Interviewer: A histidine sits on a helix at this binding site, on a DNA-binding response regulator from Cyanobacteriota. The target sequence is: MKVAQEFRQVRETSENPNLKLCLLLASDRLEEIRMALAAGVQSYCLKTSPIERLAEAIRRTHAGYFYLDPAIALQLLGWVRERESEAILTQPELEVLASLAAGSTDEAIAQNLGTNVETVKTHIANILDRLYVSDWVQRAVKV

The starting minibinder is: PPPPVFGPDDPPPDPNQPPPPGLEVDLGPASDDELDRWLRWFVEATRDRSGRIRFRDPRTGTDILLIAFPPN

The predicted pose of the binder on its target:
């Protein structure tokens, strides 16, 4: 299924410029995550996670932020660590990804990094953007 | 026909049927329990199939499309 093409079509036909997109994946397999990241959306969720995570994703998306399910973050952390020589993420971004994978709140992450919650939210947005532009994800949108 | 529009306190459809095409839920007044009920329904209704649900908040102009993918 061509997730990125489906979302592009929805955005192009929508009359609401504030349309936000959330994906609900059936599994945490890296290939499914790769295809989902190619869509470049606001929130990435997993059907097998507790419903509270999906509700948090909806609320966070409503507030204009990005959401990454901890189970998905865990798989991405493993993938990025296997490719440390490619410098896909900065060290603060890698630390944030690891904390997301552990299920930490933004507040806990901010305290651990010695920063504020808004900086953590910026790191999350940047993590998703760096993955989106990576060769790994971009090859998934091959027509 | 126009897509079905639900209030957040409406009962969700039968989860053994595919989600209606173009389903919209007015999220603006939704309580936490009402959101949870719609989300639990959506997860169940998309257990073996794709589906979409749109959450709207006309007060803020927010429009959220949640898309589910079937297992492979």

How do the two meet?

Designer: That histidine, target H62, takes a hydrogen bond from binder D57. The binder's first helix lies against target I51, L54, A55 and I58, while its third strand pairs with the target's backbone at K20, C22 and L24. All structures and outcomes here are computed, with the interface judged in a model rather than measured. Mutations are always in the binder, and the residues they touch are the target's.

Interviewer: What does the first trial, R54Y+T60V+D63T, do?

Designer: Predicted binding is stronger, and this becomes the current lead. On the second strand, Y54 rests against target L19, which arginine only grazed. T63 gives up aspartate's hydrogen bond to target N16 but extends the backbone pairing to N18. V60 remains peripheral. Better cover for the nonpolar L19 may contribute, though no mutation is tested alone.

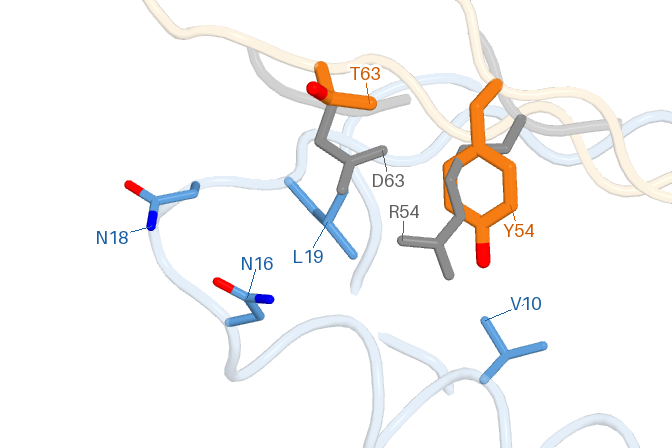
D63T and R54Y near target N16, N18 and L19, with old side chains gray, new ones orange and target residues blue. The close-ups each come from a single predicted structure, whose polar contacts are dashed; the text follows the consensus of the predictions, so the two can differ.

Interviewer: What about F42D+R47A+R52E?

Designer: That is expected to hurt badly. F42, on the binder's helix, lies against target L24, and aspartate hardly reaches it. The two arginines had only glancing contacts, so the likeliest cause is trading an aromatic ring for a charge beside a leucine.

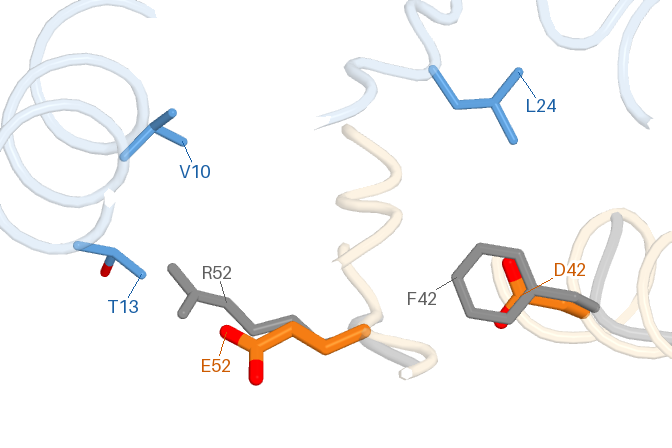
F42D and R52E with target V10, T13 and L24.

Interviewer: And L39E+F55E+L65Q?

Designer: Predicted binding is far weaker, with no reliable placement of the binder. In the current lead, L39 nestles among target I51, L54, A55 and I58, F55 meets I58, and L65 meets L21. Charged or polar groups would probably be costly to bury on those oily surfaces.

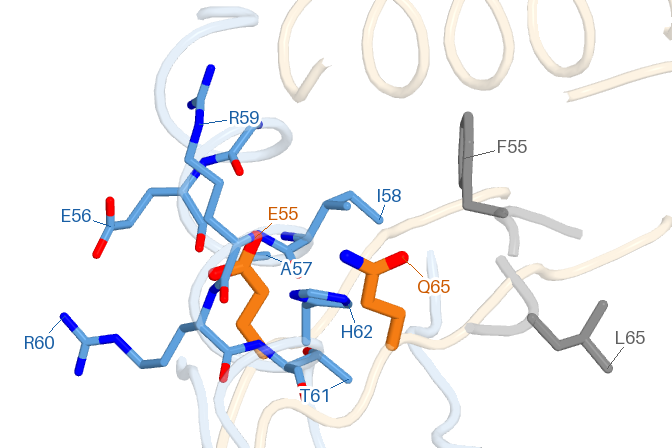
L65Q and F55E laid onto the earlier design's pose, with target A55 through H62.

Interviewer: How does L27M+L39Y+V60R fare?

Designer: Predicted binding is about unchanged, so the current lead stays. Y39 keeps leucine's partners, although binder L35 loses its hold on the target helix. From the loops, M27 preserves the contact with target H62 and R60 adds one. Position 39 apparently accepts a ring, perhaps at its neighbor's expense.

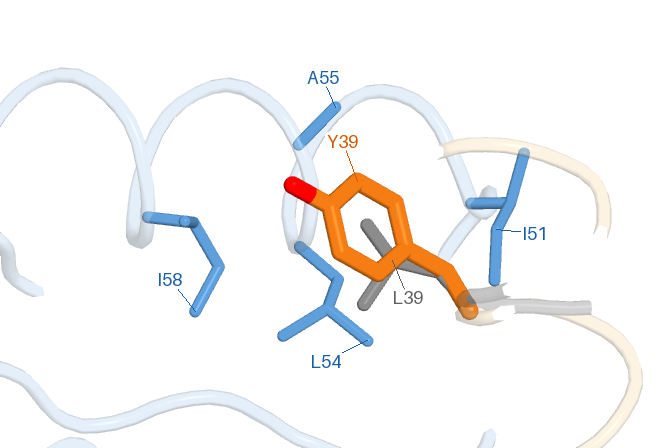
L39Y with target I51, L54, A55 and I58.

Interviewer: What happens with R40K+F42T+R52Y?

Designer: The model gives much weaker binding. K40 still touches target I51, and Y52 finds no lasting partner. T42 loses target L24, while binder L39 slips off I51. Again, a small polar residue at 42 seems a poor substitute for phenylalanine.

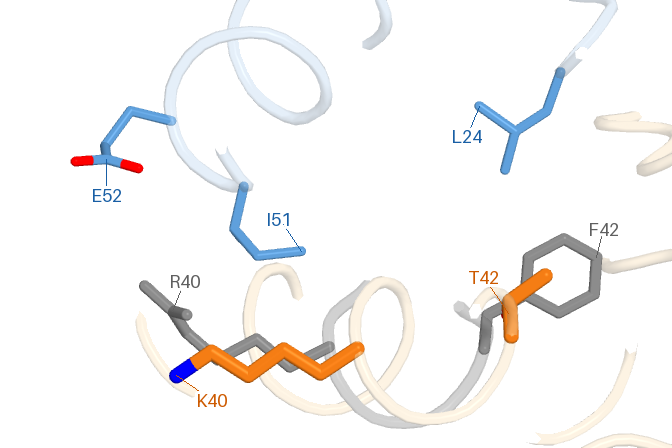
R40K and F42T with target L24, I51 and E52.

Interviewer: And D32T+F42M+L66I?

Designer: These are expected to hurt. T32 gives up the helix's salt bridge to target R59, and M42 only brushes L24. On the pairing strand, I66 keeps target I58 but exchanges C22 and L54 for L24. Any of these could account for the decline.

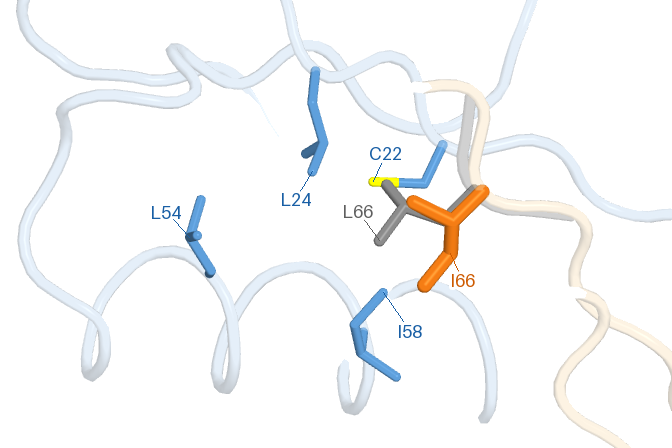
L66I with target C22, L24, L54 and I58.

Interviewer: What comes of D32F+L35F+G61P?

Designer: Predicted binding weakens. F35 retains leucine's contacts with target A55, I58 and R59, but F32 cannot pair with R59's charge. P61 loses a faint contact with N18 and may constrain the start of the pairing strand, where binder I64 and L66 lose target I58 and L54 respectively.

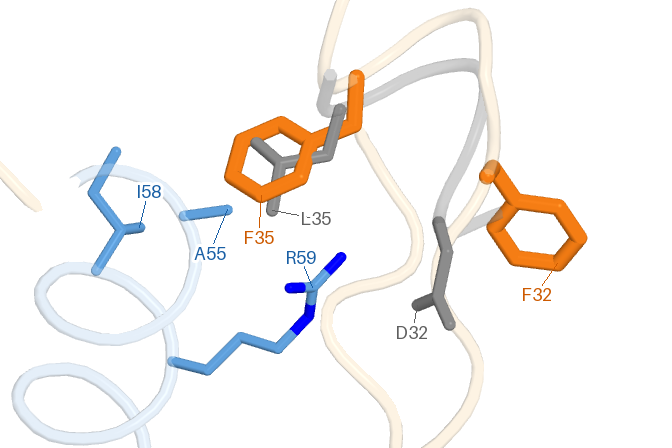
L35F and D32F with target A55, I58 and R59.

Interviewer: How about V43L+V60H+I64W?

Designer: Expected binding drops sharply. L43 gains closer contact with target K47 and L54, while H60 has no consistent partner. I64 fitted against target I58, T61 and H62; tryptophan exchanges T61 for K20, and binder L66 leaves L54. The large ring may disturb the fit between target strand and helix.

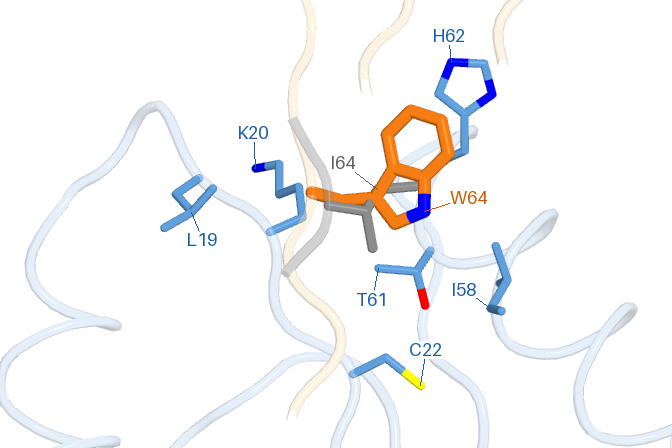
I64W with target K20, I58, T61 and H62.

Interviewer: And Y54M+T63L+I64Q?

Designer: That also makes predicted binding far weaker. M54 largely withdraws from target L19, whereas L63 keeps threonine's contacts. Q64 hydrogen-bonds to the backbone of target I58 but loses H62, and binder L39 and L66 shed helix contacts. The new hydrogen bond probably cannot repay the lost nonpolar fit.

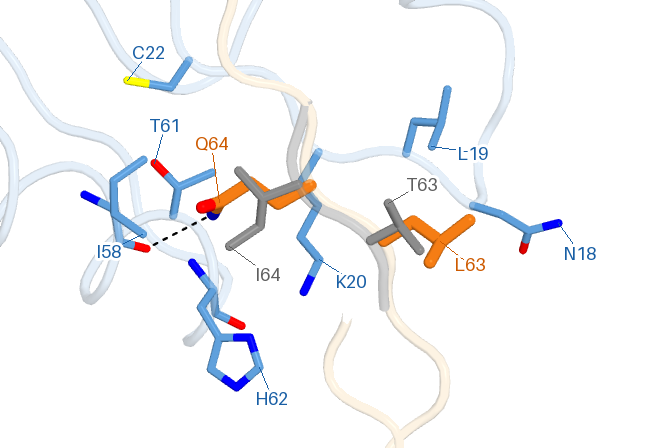
I64Q and T63L with target L19, K20, I58, T61 and H62.

Interviewer: What does R40W+R49Q+L66F do?

Designer: It is expected to hurt. W40 stays on target I51, and Q49 remains marginal near K47. F66 reaches target L24 and C45 while giving up L54. The contacts offer no clear explanation, though the ring may fit less comfortably than leucine.

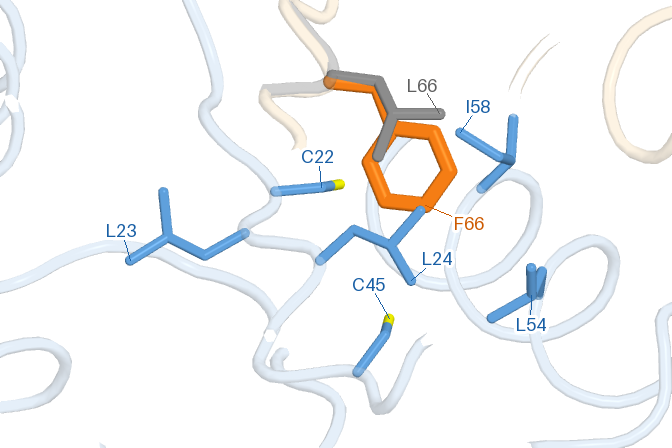
L66F with target C22, L24, C45, L54 and I58.

Interviewer: And L39P+R47E+F55V?

Designer: Predicted binding is much weaker, and the model cannot settle on a bound arrangement. Proline lacks the backbone hydrogen a helix needs, so it may distort the segment facing target I51 through I58. Valine also shortens the side chain that reached target I58, and E47 reverses a charge near K47.

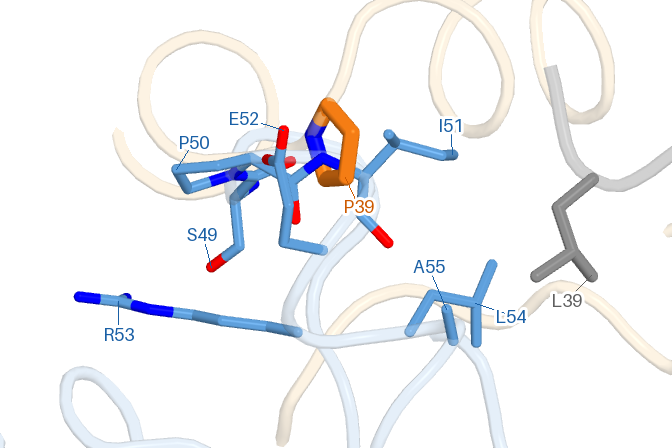
L39P laid onto the earlier design's pose, with target S49 through A55.

Interviewer: What about L35F+I64L+L66I?

Designer: The prediction is weaker binding. F35 again keeps its partners, but L64 loses target I58, and I66 leaves C22 and L54 for L24. Binder F55 and D57 also lose target I58 and H62 respectively. Leucine and isoleucine differ only in branching, which suggests that shape matters here alongside hydrophobicity.

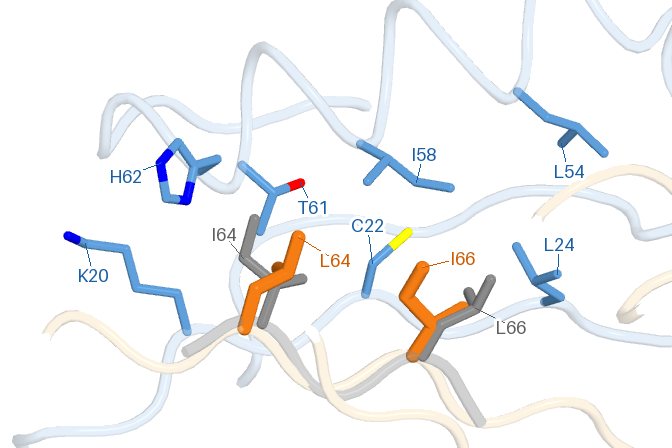
I64L and L66I with target C22, L24, L54, I58 and H62.

Interviewer: How does G61L+T62Q+T63M turn out?

Designer: It is expected to hurt greatly, leaving no trustworthy model of the complex. These residues begin the pairing strand near target N18 and K20, with T63 supplying backbone hydrogen bonds. Glycine may allow a bend that leucine resists, but the contacts cannot establish that.

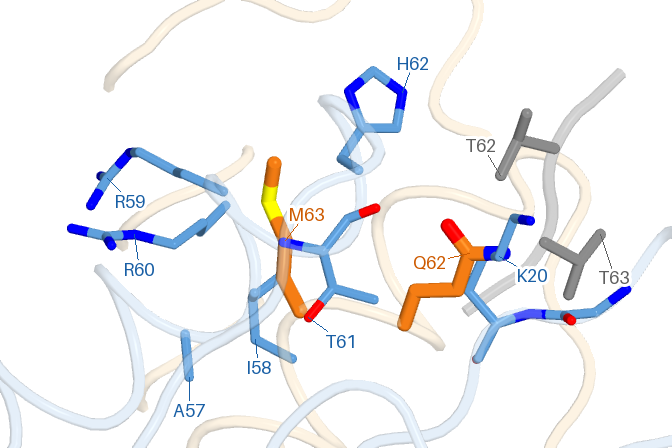
T63M and T62Q laid onto the earlier design's pose, with target L19, K20 and H62.

Interviewer: And T46A+L65H+F69Q?

Designer: Computed binding is weaker. The backbone hydrogen bonds survive at all these positions, but H65 loses target L21. At the strand's far end, Q69 abandons phenylalanine's contacts with target E6, F7 and L23 for L25 and a hydrogen bond to A26's backbone. Strand pairing seems to need nonpolar side chains supporting it.

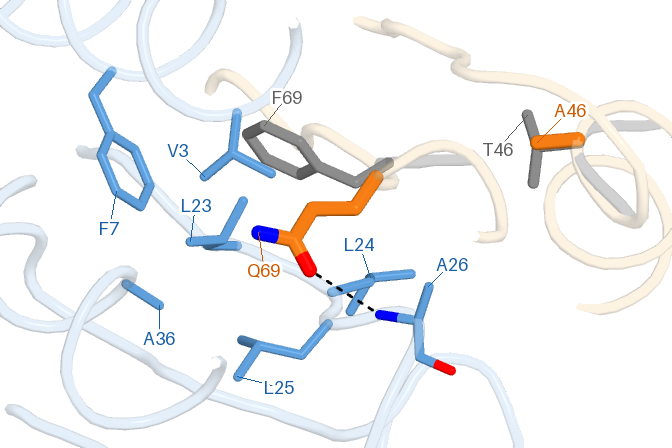
F69Q and T46A with target F7, L23, L25 and A26.

Interviewer: What follows from T46D+T63D+F69Y?

Designer: Predicted binding falls steeply, despite a new salt bridge from D46 to target K47. D63 restores the starting residue and its bond to N16, but loses N18 and L19. Y69 moves from target E6, F7 and L23 to V3, and both 46 and 69 lose their backbone bonds to K47. Tyrosine's hydroxyl may suit phenylalanine's spot poorly.

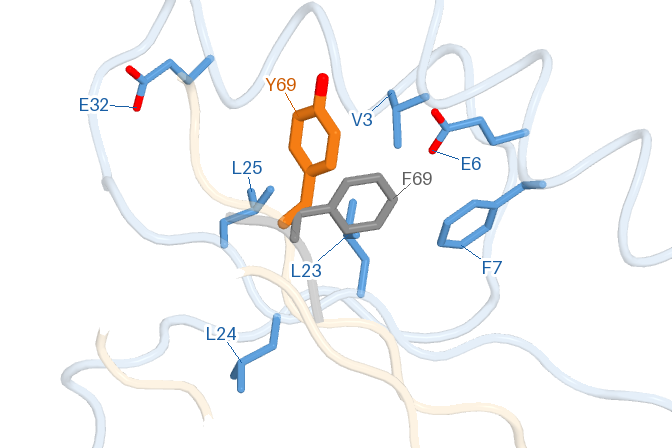
F69Y with target V3, E6, F7 and L23.

Interviewer: What about S31T+D36I+T62I?

Designer: These are expected to help, and the variant becomes the current lead. On the binder's helix, D36 only skimmed target A55, whereas I36 sits against both I51 and A55. I62 settles against target H62, and T31 just reaches R59. Binder L27 and V43 also gain contacts, though Y54 leaves target L19. The isoleucines plausibly widen the nonpolar interface, but their contributions cannot be separated.

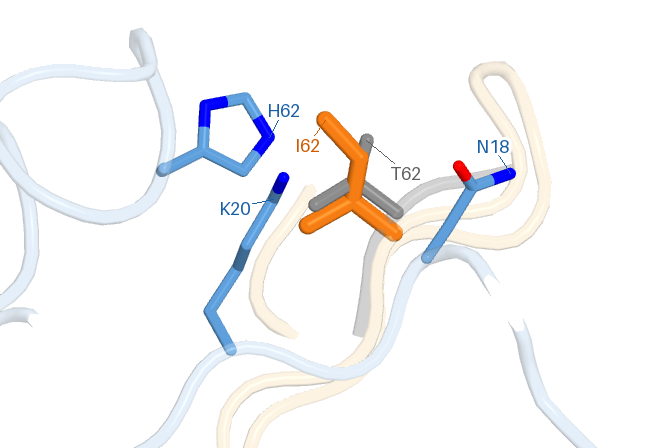
T62I with target N18, K20 and H62.

Interviewer: And D57F+I64A+L65R on that design?

Designer: Binding is predicted to be far weaker. F57 touches target H62 but cannot keep aspartate's hydrogen bond. A64 is too short to reach I58, T61 and H62, and R65 exchanges V10 for L19, bringing charge among leucines. An underfilled pocket at 64 is a likely contributor.

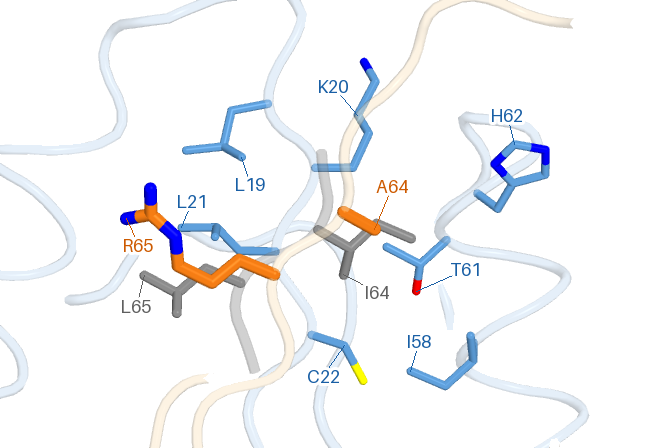
L65R and I64A with target L19, L21, I58, T61 and H62.

Interviewer: How does L27E+L39M+T46I do?

Designer: Predicted binding is much weaker, with no dependable docking. E27 puts a charge where leucine covered target I58 and H62, and I46 removes the hydroxyl that bonded to K47. M39 stays nonpolar, and tyrosine was tolerated there, so methionine need not be the cause.

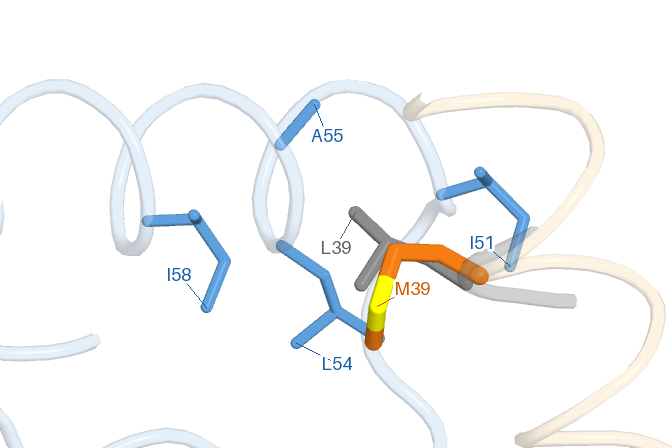
L39M with target I51, L54, A55 and I58.

Interviewer: And T63Y+L65V+L66M?

Designer: Expected binding is essentially level, and the current lead stands. Y63 leans on target N16 instead of hydrogen-bonding to it, and V65 keeps L21 while exchanging V10 for L19. M66 retains C22 and trades L54 for L24 and I58. With the backbone pairing intact, these side chains appear acceptable together.

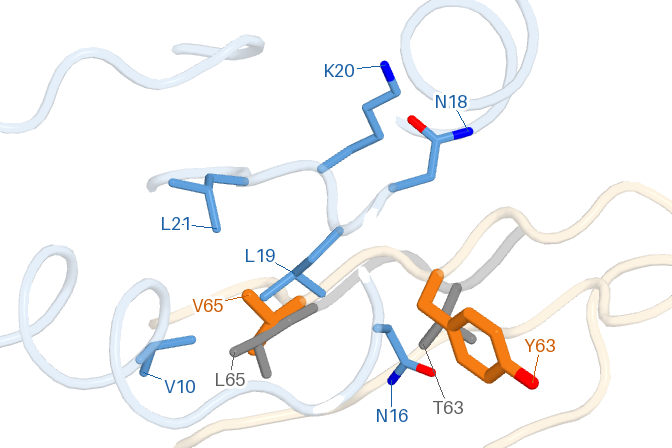
L65V and T63Y with target V10, N16, L19 and L21.

Interviewer: Which design is best overall?

Designer: The one carrying R54Y+T60V+D63T and S31T+D36I+T62I. Its interface is confidently modelled, and its predicted binding is far stronger than the start's. Its sequence is: PPPPVFGPDDPPPDPNQPPPPGLEVDLGPATDDELIRWLRWFVEATRDRSGRIYFRDPRVGITILLIAFPPN

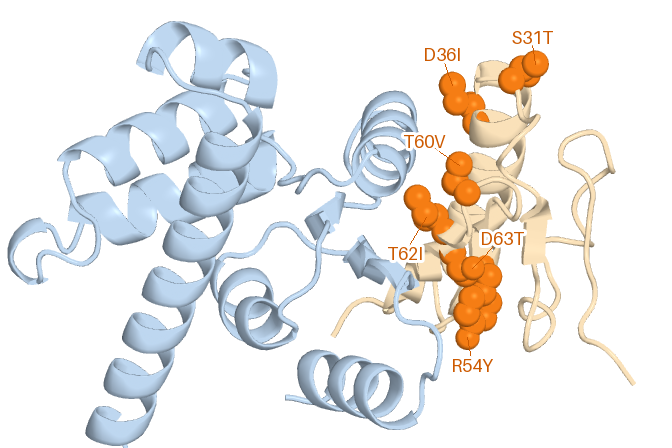
The final complex, target pale blue and binder pale orange, with side chains that differ from the start as orange spheres.

Interviewer: What does this target want from a binder?

Designer: The predictions favor a strand paired with target K20, C22 and L24, backed by well-fitted nonpolar side chains. That means isoleucine at binder 64 against target I58, T61 and H62, leucine or valine at 65, leucine or methionine at 66, and phenylalanine at 69 against target F7 and L23.

They also favor nonpolar cover for the target's I51 to I58 surface from binder L27, L35, I36, L39 and F55, with F42 on target L24 and I62 on target H62. Around that, the best design keeps polar links from binder D32 to target R59, D57 to H62, and T46 to K47.

Since the mutations come in groups, each preference is an inference. The predictions argue against charged or polar residues at binder 39, 42 and 65, proline within the helix, replacing G61, and changing the size or shape of I64. An added hydrogen bond or salt bridge is not expected to make up for lost nonpolar fit.